Mutations in a minibinder against CutA

The binder covers a surface of the divalent-cation tolerance protein CutA that combines exposed aromatic rings and prolines with acidic strand residues and an arginine-bearing loop. The binder is a helical protein of 90 residues. All structures and outcomes here are computed, with no experimental measurement of binding.

Target sequence: MATGGSRKYLLFFVTGPEDHMRELARKLVEEKLAACVNLINGIKSTYWWEGKVSEDTESLLIIKTESSKAQELISFVRSNHPYRVPEVIGLEINTGNPEYLNWILESLNIK

Starting binder: DEYDKRYLRRIRRILERAKRRLEASEGDPETAKSIVQYLKEVFRRGAQQGNPEARELYKLIEELEEKGADFKEIFKKVVEAFEERWRAAQ

This is the structural model for those sequences.
Amino acid sequence: MATGGSRKYLLFFVTGPEDHMRELARKLVEEKLAACVNLINGIKSTYWWEGKVSEDTESLLIIKTESSKAQELISFVRSNHPYRVPEVIGLEINTGNPEYLNWILESLNIK
Amino acid sequence: DEYDKRYLRRIRRILERAKRRLEASEGDPETAKSIVQYLKEVFRRGAQQGNPEARELYKLIEELEEKGADFKEIFKKVVEAFEERWRAAQ
Repeated sequence: MATGGSRKYLLFFVTGPEDHMRELARKLVEEKLAACVNLINGIKSTYWWEGKVSEDTESLLIIKTESSKAQELISFVRSNHPYRVPEVIGLEINTGNPEYLNWILESLNIK
Repeated sequence: DEYDKRYLRRIRRILERAKRRLEASEGDPETAKSIVQYLKEVFRRGAQQGNPEARELYKLIEELEEKGADFKEIFKKVVEAFEERWRAAQ
């Protein structure tokens, strides 16, 4: 795989309500911002609310993409997410099946 | 603020879509329940993240649930309350 400072494969996590996450996943692929999006329903989110620990049931998107798409992906999620401050966080994929990583580029129409 | 105006525009679109979904279902009670549960989650997050409009809408849902209102009526009241606040902010 290419190394150094130019090309990186990215894994993004986004959480939110199930129906909205399903629609967002579809849109991300249609807009060529993601090569593949996994939807995991039934996650539990725990956080402070009004002085006590609260829990919600949500869904998680696991998004595979490439670094040239990152800024547009983040902006797209922020504009299309129902939460005021959406969880959109990215991680670099350090290693993987090279044929799959190349498939990410092909799926995004990246040379 | 401009950030919260954009957030409220997204909320408005969400409510419009939910209204169309409920209408398409011919007022199906399970559809209304699904919509209200979704909105409650959305407004709770908006309130937790500092938006006063979301806080008021979340409280409205809780108050109506406590009084035993059905989900279709809760949704109707949420839309009315949001639109009133939206018009006042224009």

Binder helix 1 lies along target residues S79 to R84. Helix 2 crosses target P17, Y83, Y47 and W49 and the acidic pair D56 and E58, while helix 3 reaches W49 and E50. Each mutant is made from, and compared with, the working design, the best sequence so far. Mutated positions always belong to the binder.

1. The mutation Y to E at position 3 removes a ring that packs against target R84 and hydrogen-bonds to its backbone. The mutant scores below the working design. No reliable binding mode is predicted, suggesting that a charge complementary to arginine cannot replace the ring.

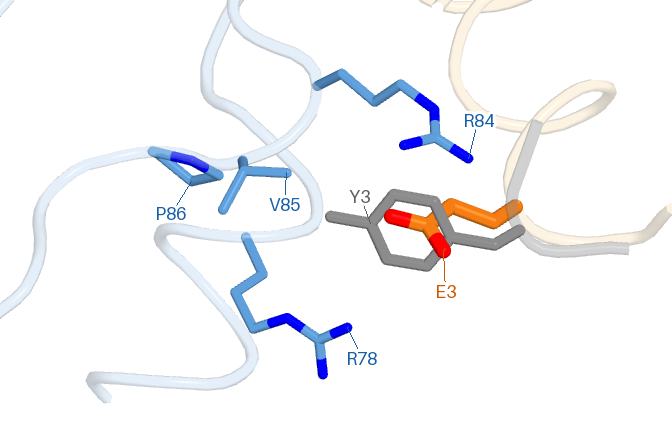
Y to E at position 3 near target R78, R84, V85 and P86, with the old side chain gray, the new one orange and target residues blue. In every panel, a dashed line is a polar contact in that particular model; the text goes by what most predictions agree on, which may be fewer bonds.

2. This mutant combines E to L at position 41 with Q to H at position 49. E41 touches target P17 and hydrogen-bonds to Y83, but sits near the like charges of D56 and E58. Q49 packs and hydrogen-bonds with target R84 and V85. Predicted affinity is about unchanged, and neither mutation is kept. L41 packs on target P17, D56 and Y83, while H49 keeps only the backbone bond to R84 and packing on V85. Lost hydrogen bonds may offset the relief from repulsion.

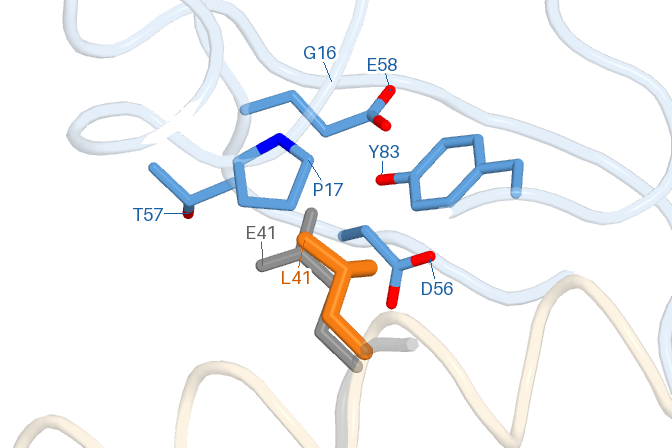
E to L at position 41 beside target P17, D56, E58 and Y83.

3. The mutation N to S at position 51 alters a loop residue that only grazes target R84. The mutant is superior by the score and becomes the working design. Serine makes equally little contact, but binder K59 gains a salt bridge with target E50, so the benefit may be indirect.

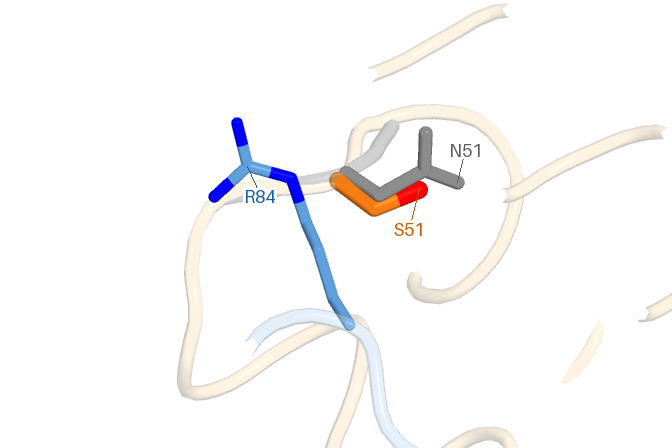
N to S at position 51 near target R84.

4. A to K at position 47 accompanies K to Q at position 59. A47 rests on target W49, and K59 pairs with target E50. Predicted affinity falls, and the complex cannot be modelled with confidence. Crowding at the tryptophan or loss of the salt bridge could be responsible.

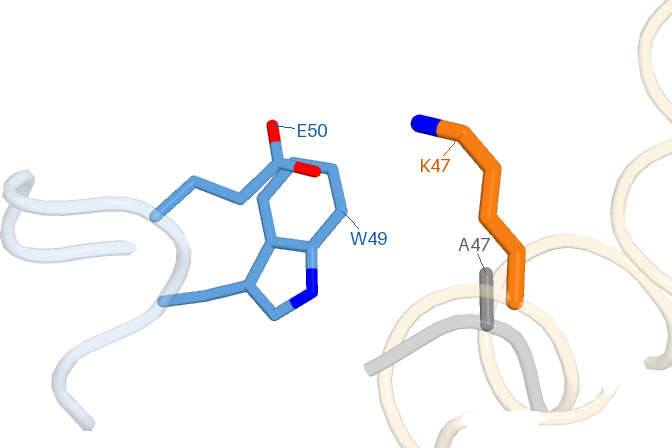
A to K at position 47 near target W49 and E50.

5. The mutations are S to F at position 51, at the fringe of target R84, and R to K at position 55, where arginine packs on target W49 and pairs with E50. The mutant scores far below the working design and has no dependable placement. Since lysine retains the charge, a bulky ring in the loop is a plausible but unisolated cause.

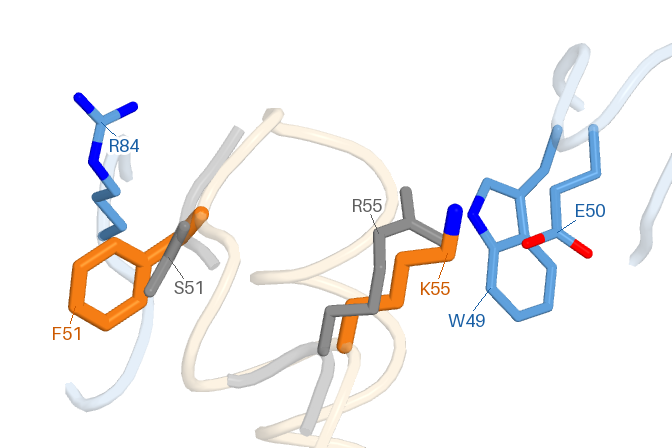
R to K at position 55 and S to F at position 51, with target W49, E50 and R84.

6. Y to F at position 7 removes the hydroxyl from a ring lying against target Y83 and R84. The mutation is expected to hurt binding. Phenylalanine packs on the same residues, and binder R10 gains contact with target P82, so the contacts do not explain the decline.

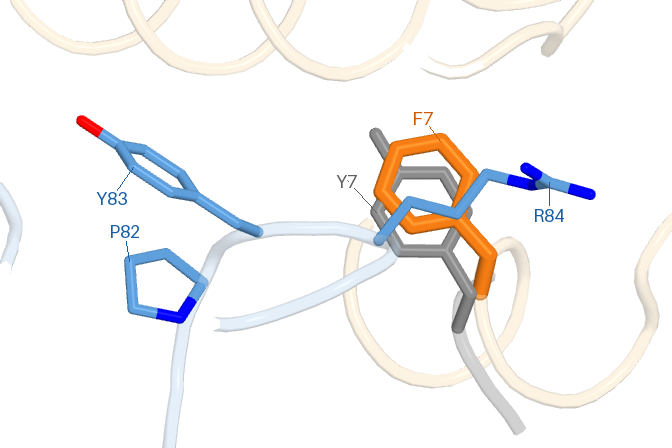
Y to F at position 7 beside target P82, Y83 and R84.

7. Y to D at position 7 exchanges the same ring on target Y83 and R84 for a short acid. Predicted affinity falls sharply, and no convincing complex emerges. Comparison with phenylalanine suggests that ring packing matters greatly here, although it is not all that tyrosine contributes.

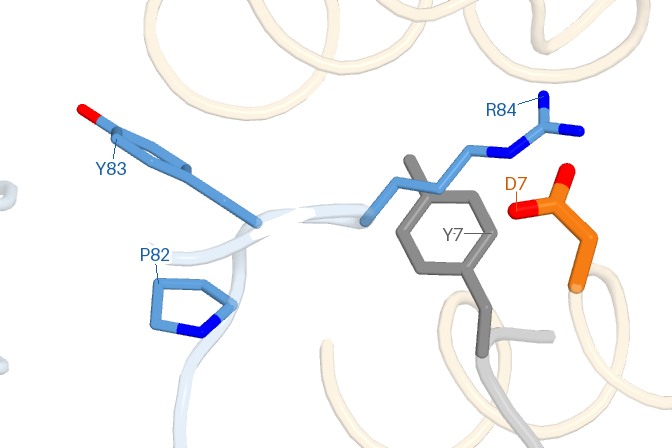
Y to D at position 7 beside target P82, Y83 and R84.

8. This mutant carries Y to V at position 7, R to Y at position 44 and Q to L at position 48. Y7 contacts target Y83 and R84, R44 packs on target W49 and hydrogen-bonds to S54, and Q48 lies on target Y47 and W49. The combination is far inferior by the score, with an uncertain binding mode. Losing the ring at position 7 may suffice, but the effects cannot be separated.

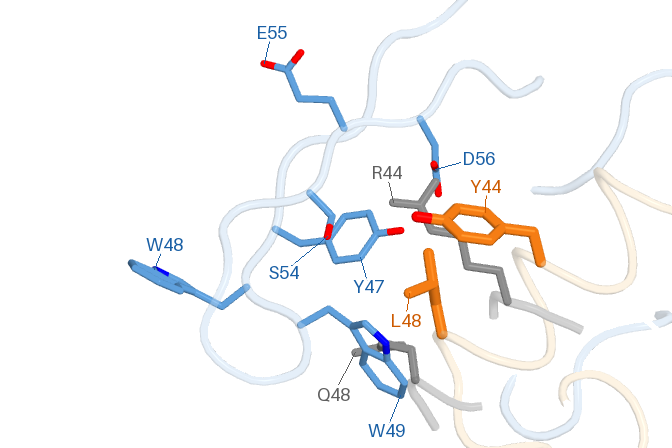
Q to L at position 48 and R to Y at position 44, with target Y47, W49, S54 and D56.

9. D to E at position 4 is paired with R to K at position 44. D4 forms a salt bridge with target R84, and R44 contacts target W49 and S54. Predicted affinity rises, and both mutations enter the working design. E4 keeps its bridge, while K44 keeps both contacts and pairs with target D56, as arginine did in the starting design. Better placement of either charge may explain the gain.

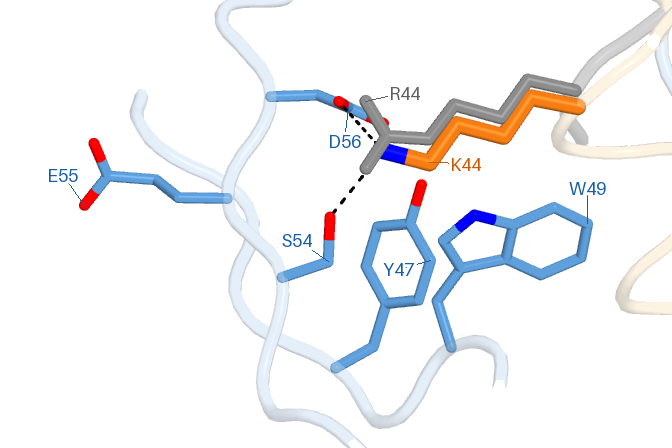
R to K at position 44 among target Y47, W49, S54 and D56.

10. A to M at position 47 enlarges the small residue resting on target W49. The mutant scores below the working design. Methionine hardly reaches the ring, binder K44 loses target W49 and S54, and binder R45 loses its packing on target Y47. Although binder Q48 gains a hydrogen bond to Y47, the larger side chain appears to disturb the close fit of helix 2.

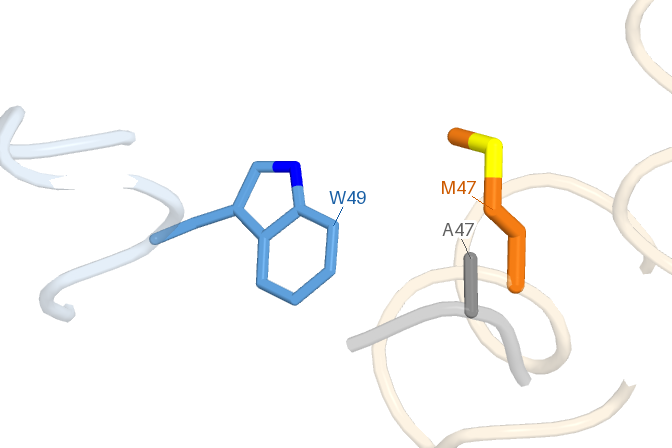
A to M at position 47 beside target W49.

11. The mutations are S to Y at position 51, R to I at position 55 and Y to F at position 58. These residues respectively skim target R84, pair with target E50 and pack on target W49. Together the changes are expected to hurt binding severely, and no trustworthy pose results. As in mutant 5, an aromatic residue at position 51 is a suspect, though it is not tested alone.

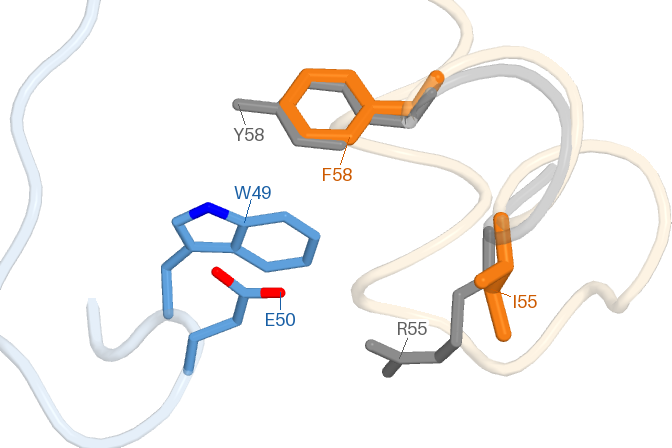
Y to F at position 58 and R to I at position 55, with target W49 and E50.

12. R to F at position 55 removes the salt bridge with target E50. The mutant scores about level with the working design and is not retained. Phenylalanine packs on target W49, which may compensate. Losing this bridge is therefore unlikely to explain mutant 11 by itself.

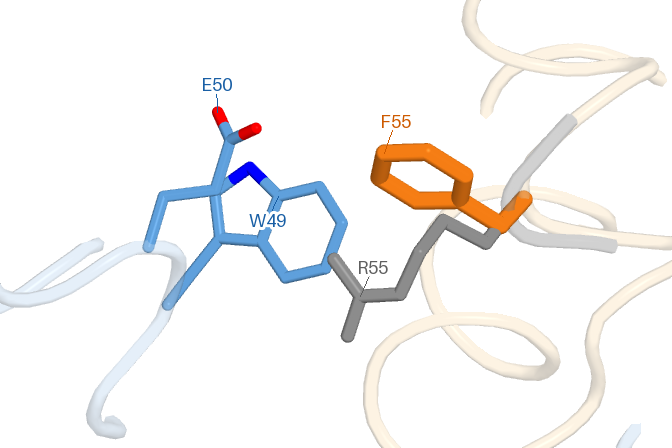
R to F at position 55 near target W49 and E50.

13. Q to W at position 48 comes with Y to M at position 58. Both original residues pack on target W49, and Q48 also touches target Y47. Predicted affinity falls steeply, leaving no credible arrangement of the complex. Tryptophan may be too large beside the two rings, or methionine may be a poor substitute for tyrosine.

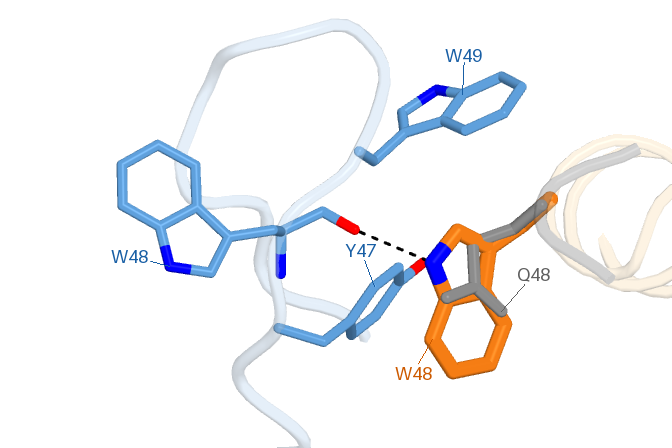
Q to W at position 48 beside target Y47, W48 and W49.

14. I to V at position 14 joins E to L at position 41. I14 packs on target P82, while E41 by now makes no consistent target contact. The mutant scores above the working design and replaces it. V14 still touches P82, L41 packs on target P17 and D56, and binder K44 gains packing on D56. Leucine plausibly suits this spot better than an acid does, but it is never tested alone and brings no net gain in mutant 2.

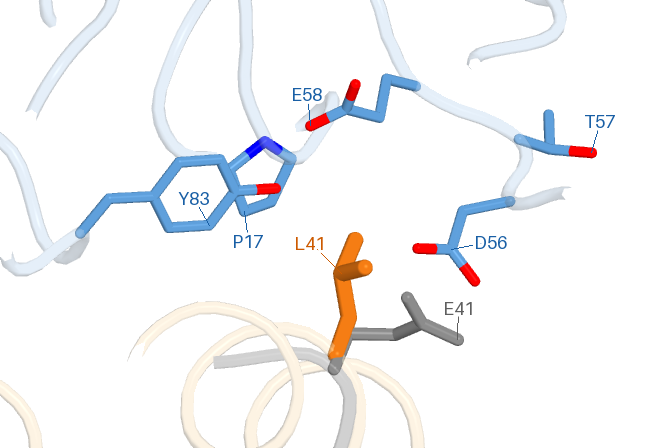
E to L at position 41 among target P17, D56, E58 and Y83.

15. This mutant has R to N at position 21, K to V at position 44 and R to I at position 45. The original residues form salt bridges with target D19, D56 and E58, respectively, and the latter two also pack on target aromatic rings. The mutant is markedly inferior by the score. N21 has no stable contact, V44 keeps only target W49, and I45 keeps target Y47 and Y83. The lost charge pairs probably matter, since much of the packing survives.

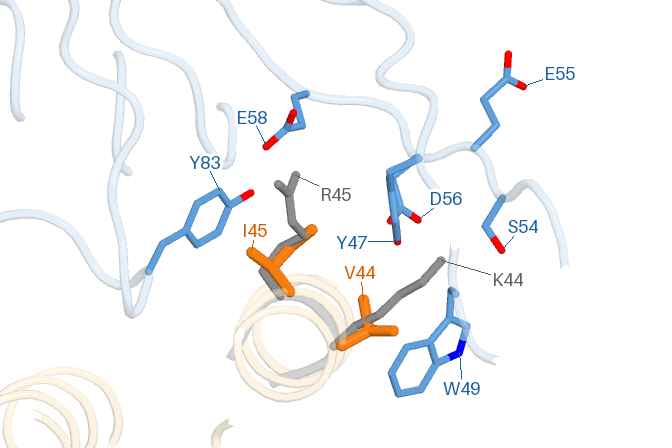
K to V at position 44 and R to I at position 45, with target Y47, W49, D56, E58 and Y83.

16. The mutations are Y to M at position 38, Q to L at position 48 and Q to H at position 49. Y38 touches target P17 and hydrogen-bonds to H20, Q48 lies on target Y47 and W49, and Q49 engages target R84 and V85. Predicted affinity rises, and all three are kept. Each new residue packs on its predecessor's partners, and H49 retains the backbone bond to R84. Binder R17 gains a salt bridge with target D19, L41 reaches target Y83, and R45 hydrogen-bonds to target Y47. Improved nonpolar packing is a likely contributor, though no single mutation can be credited.

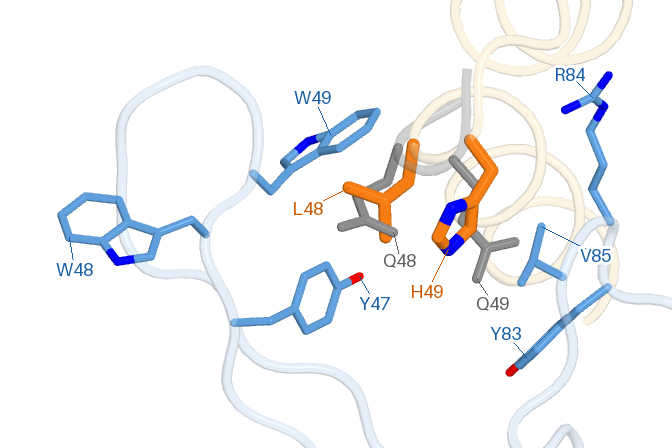
Q to H at position 49 and Q to L at position 48, with target Y47, W49, R84 and V85.

Mutant 16 is the best design overall. It scores far above the start and has a confidently predicted interface, carrying the mutations to E4, V14, M38, L41, K44, L48, H49 and S51.

Final binder: DEYEKRYLRRIRRVLERAKRRLEASEGDPETAKSIVQMLKLVFKRGALHGSPEARELYKLIEELEEKGADFKEIFKKVVEAFEERWRAAQ

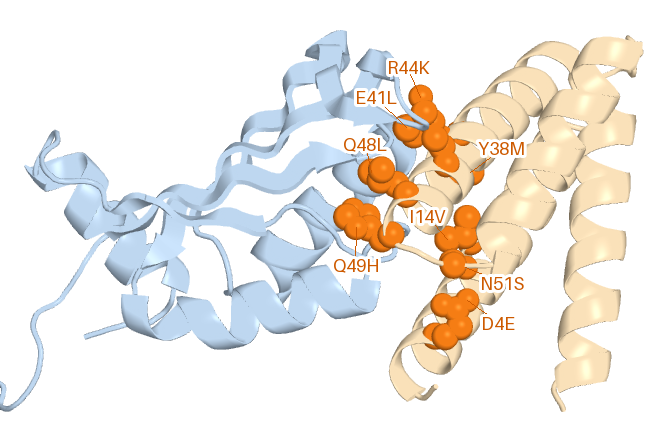
The whole final complex, with the target pale blue, the binder pale orange and side chains that differ from the start as orange spheres.

The predictions favor tyrosines at binder positions 3 and 7 against the target loop around R84, with an acid at position 4 to pair with that arginine. They favor long positive side chains at positions 44 and 45, which pack on the target's aromatic rings while reaching D56 and E58. Binder R17 and R21 likewise face target D19.

Moderate nonpolar residues suit the remaining patches in the best model: V14 and V42 on target P82, M38 and L41 on target P17, and L48 on target Y47 and W49. Binder H49 covers target R84 and V85, and binder Y58 flanks W49. Position 55 accepts either arginine or phenylalanine.

The predictions disfavor acids in place of the helix 1 tyrosines and anything tried that is larger than alanine at position 47. On weaker evidence from combined mutations, they also disfavor rings at position 51, tryptophan at position 48 and removal of the positive charges facing the target's acidic residues.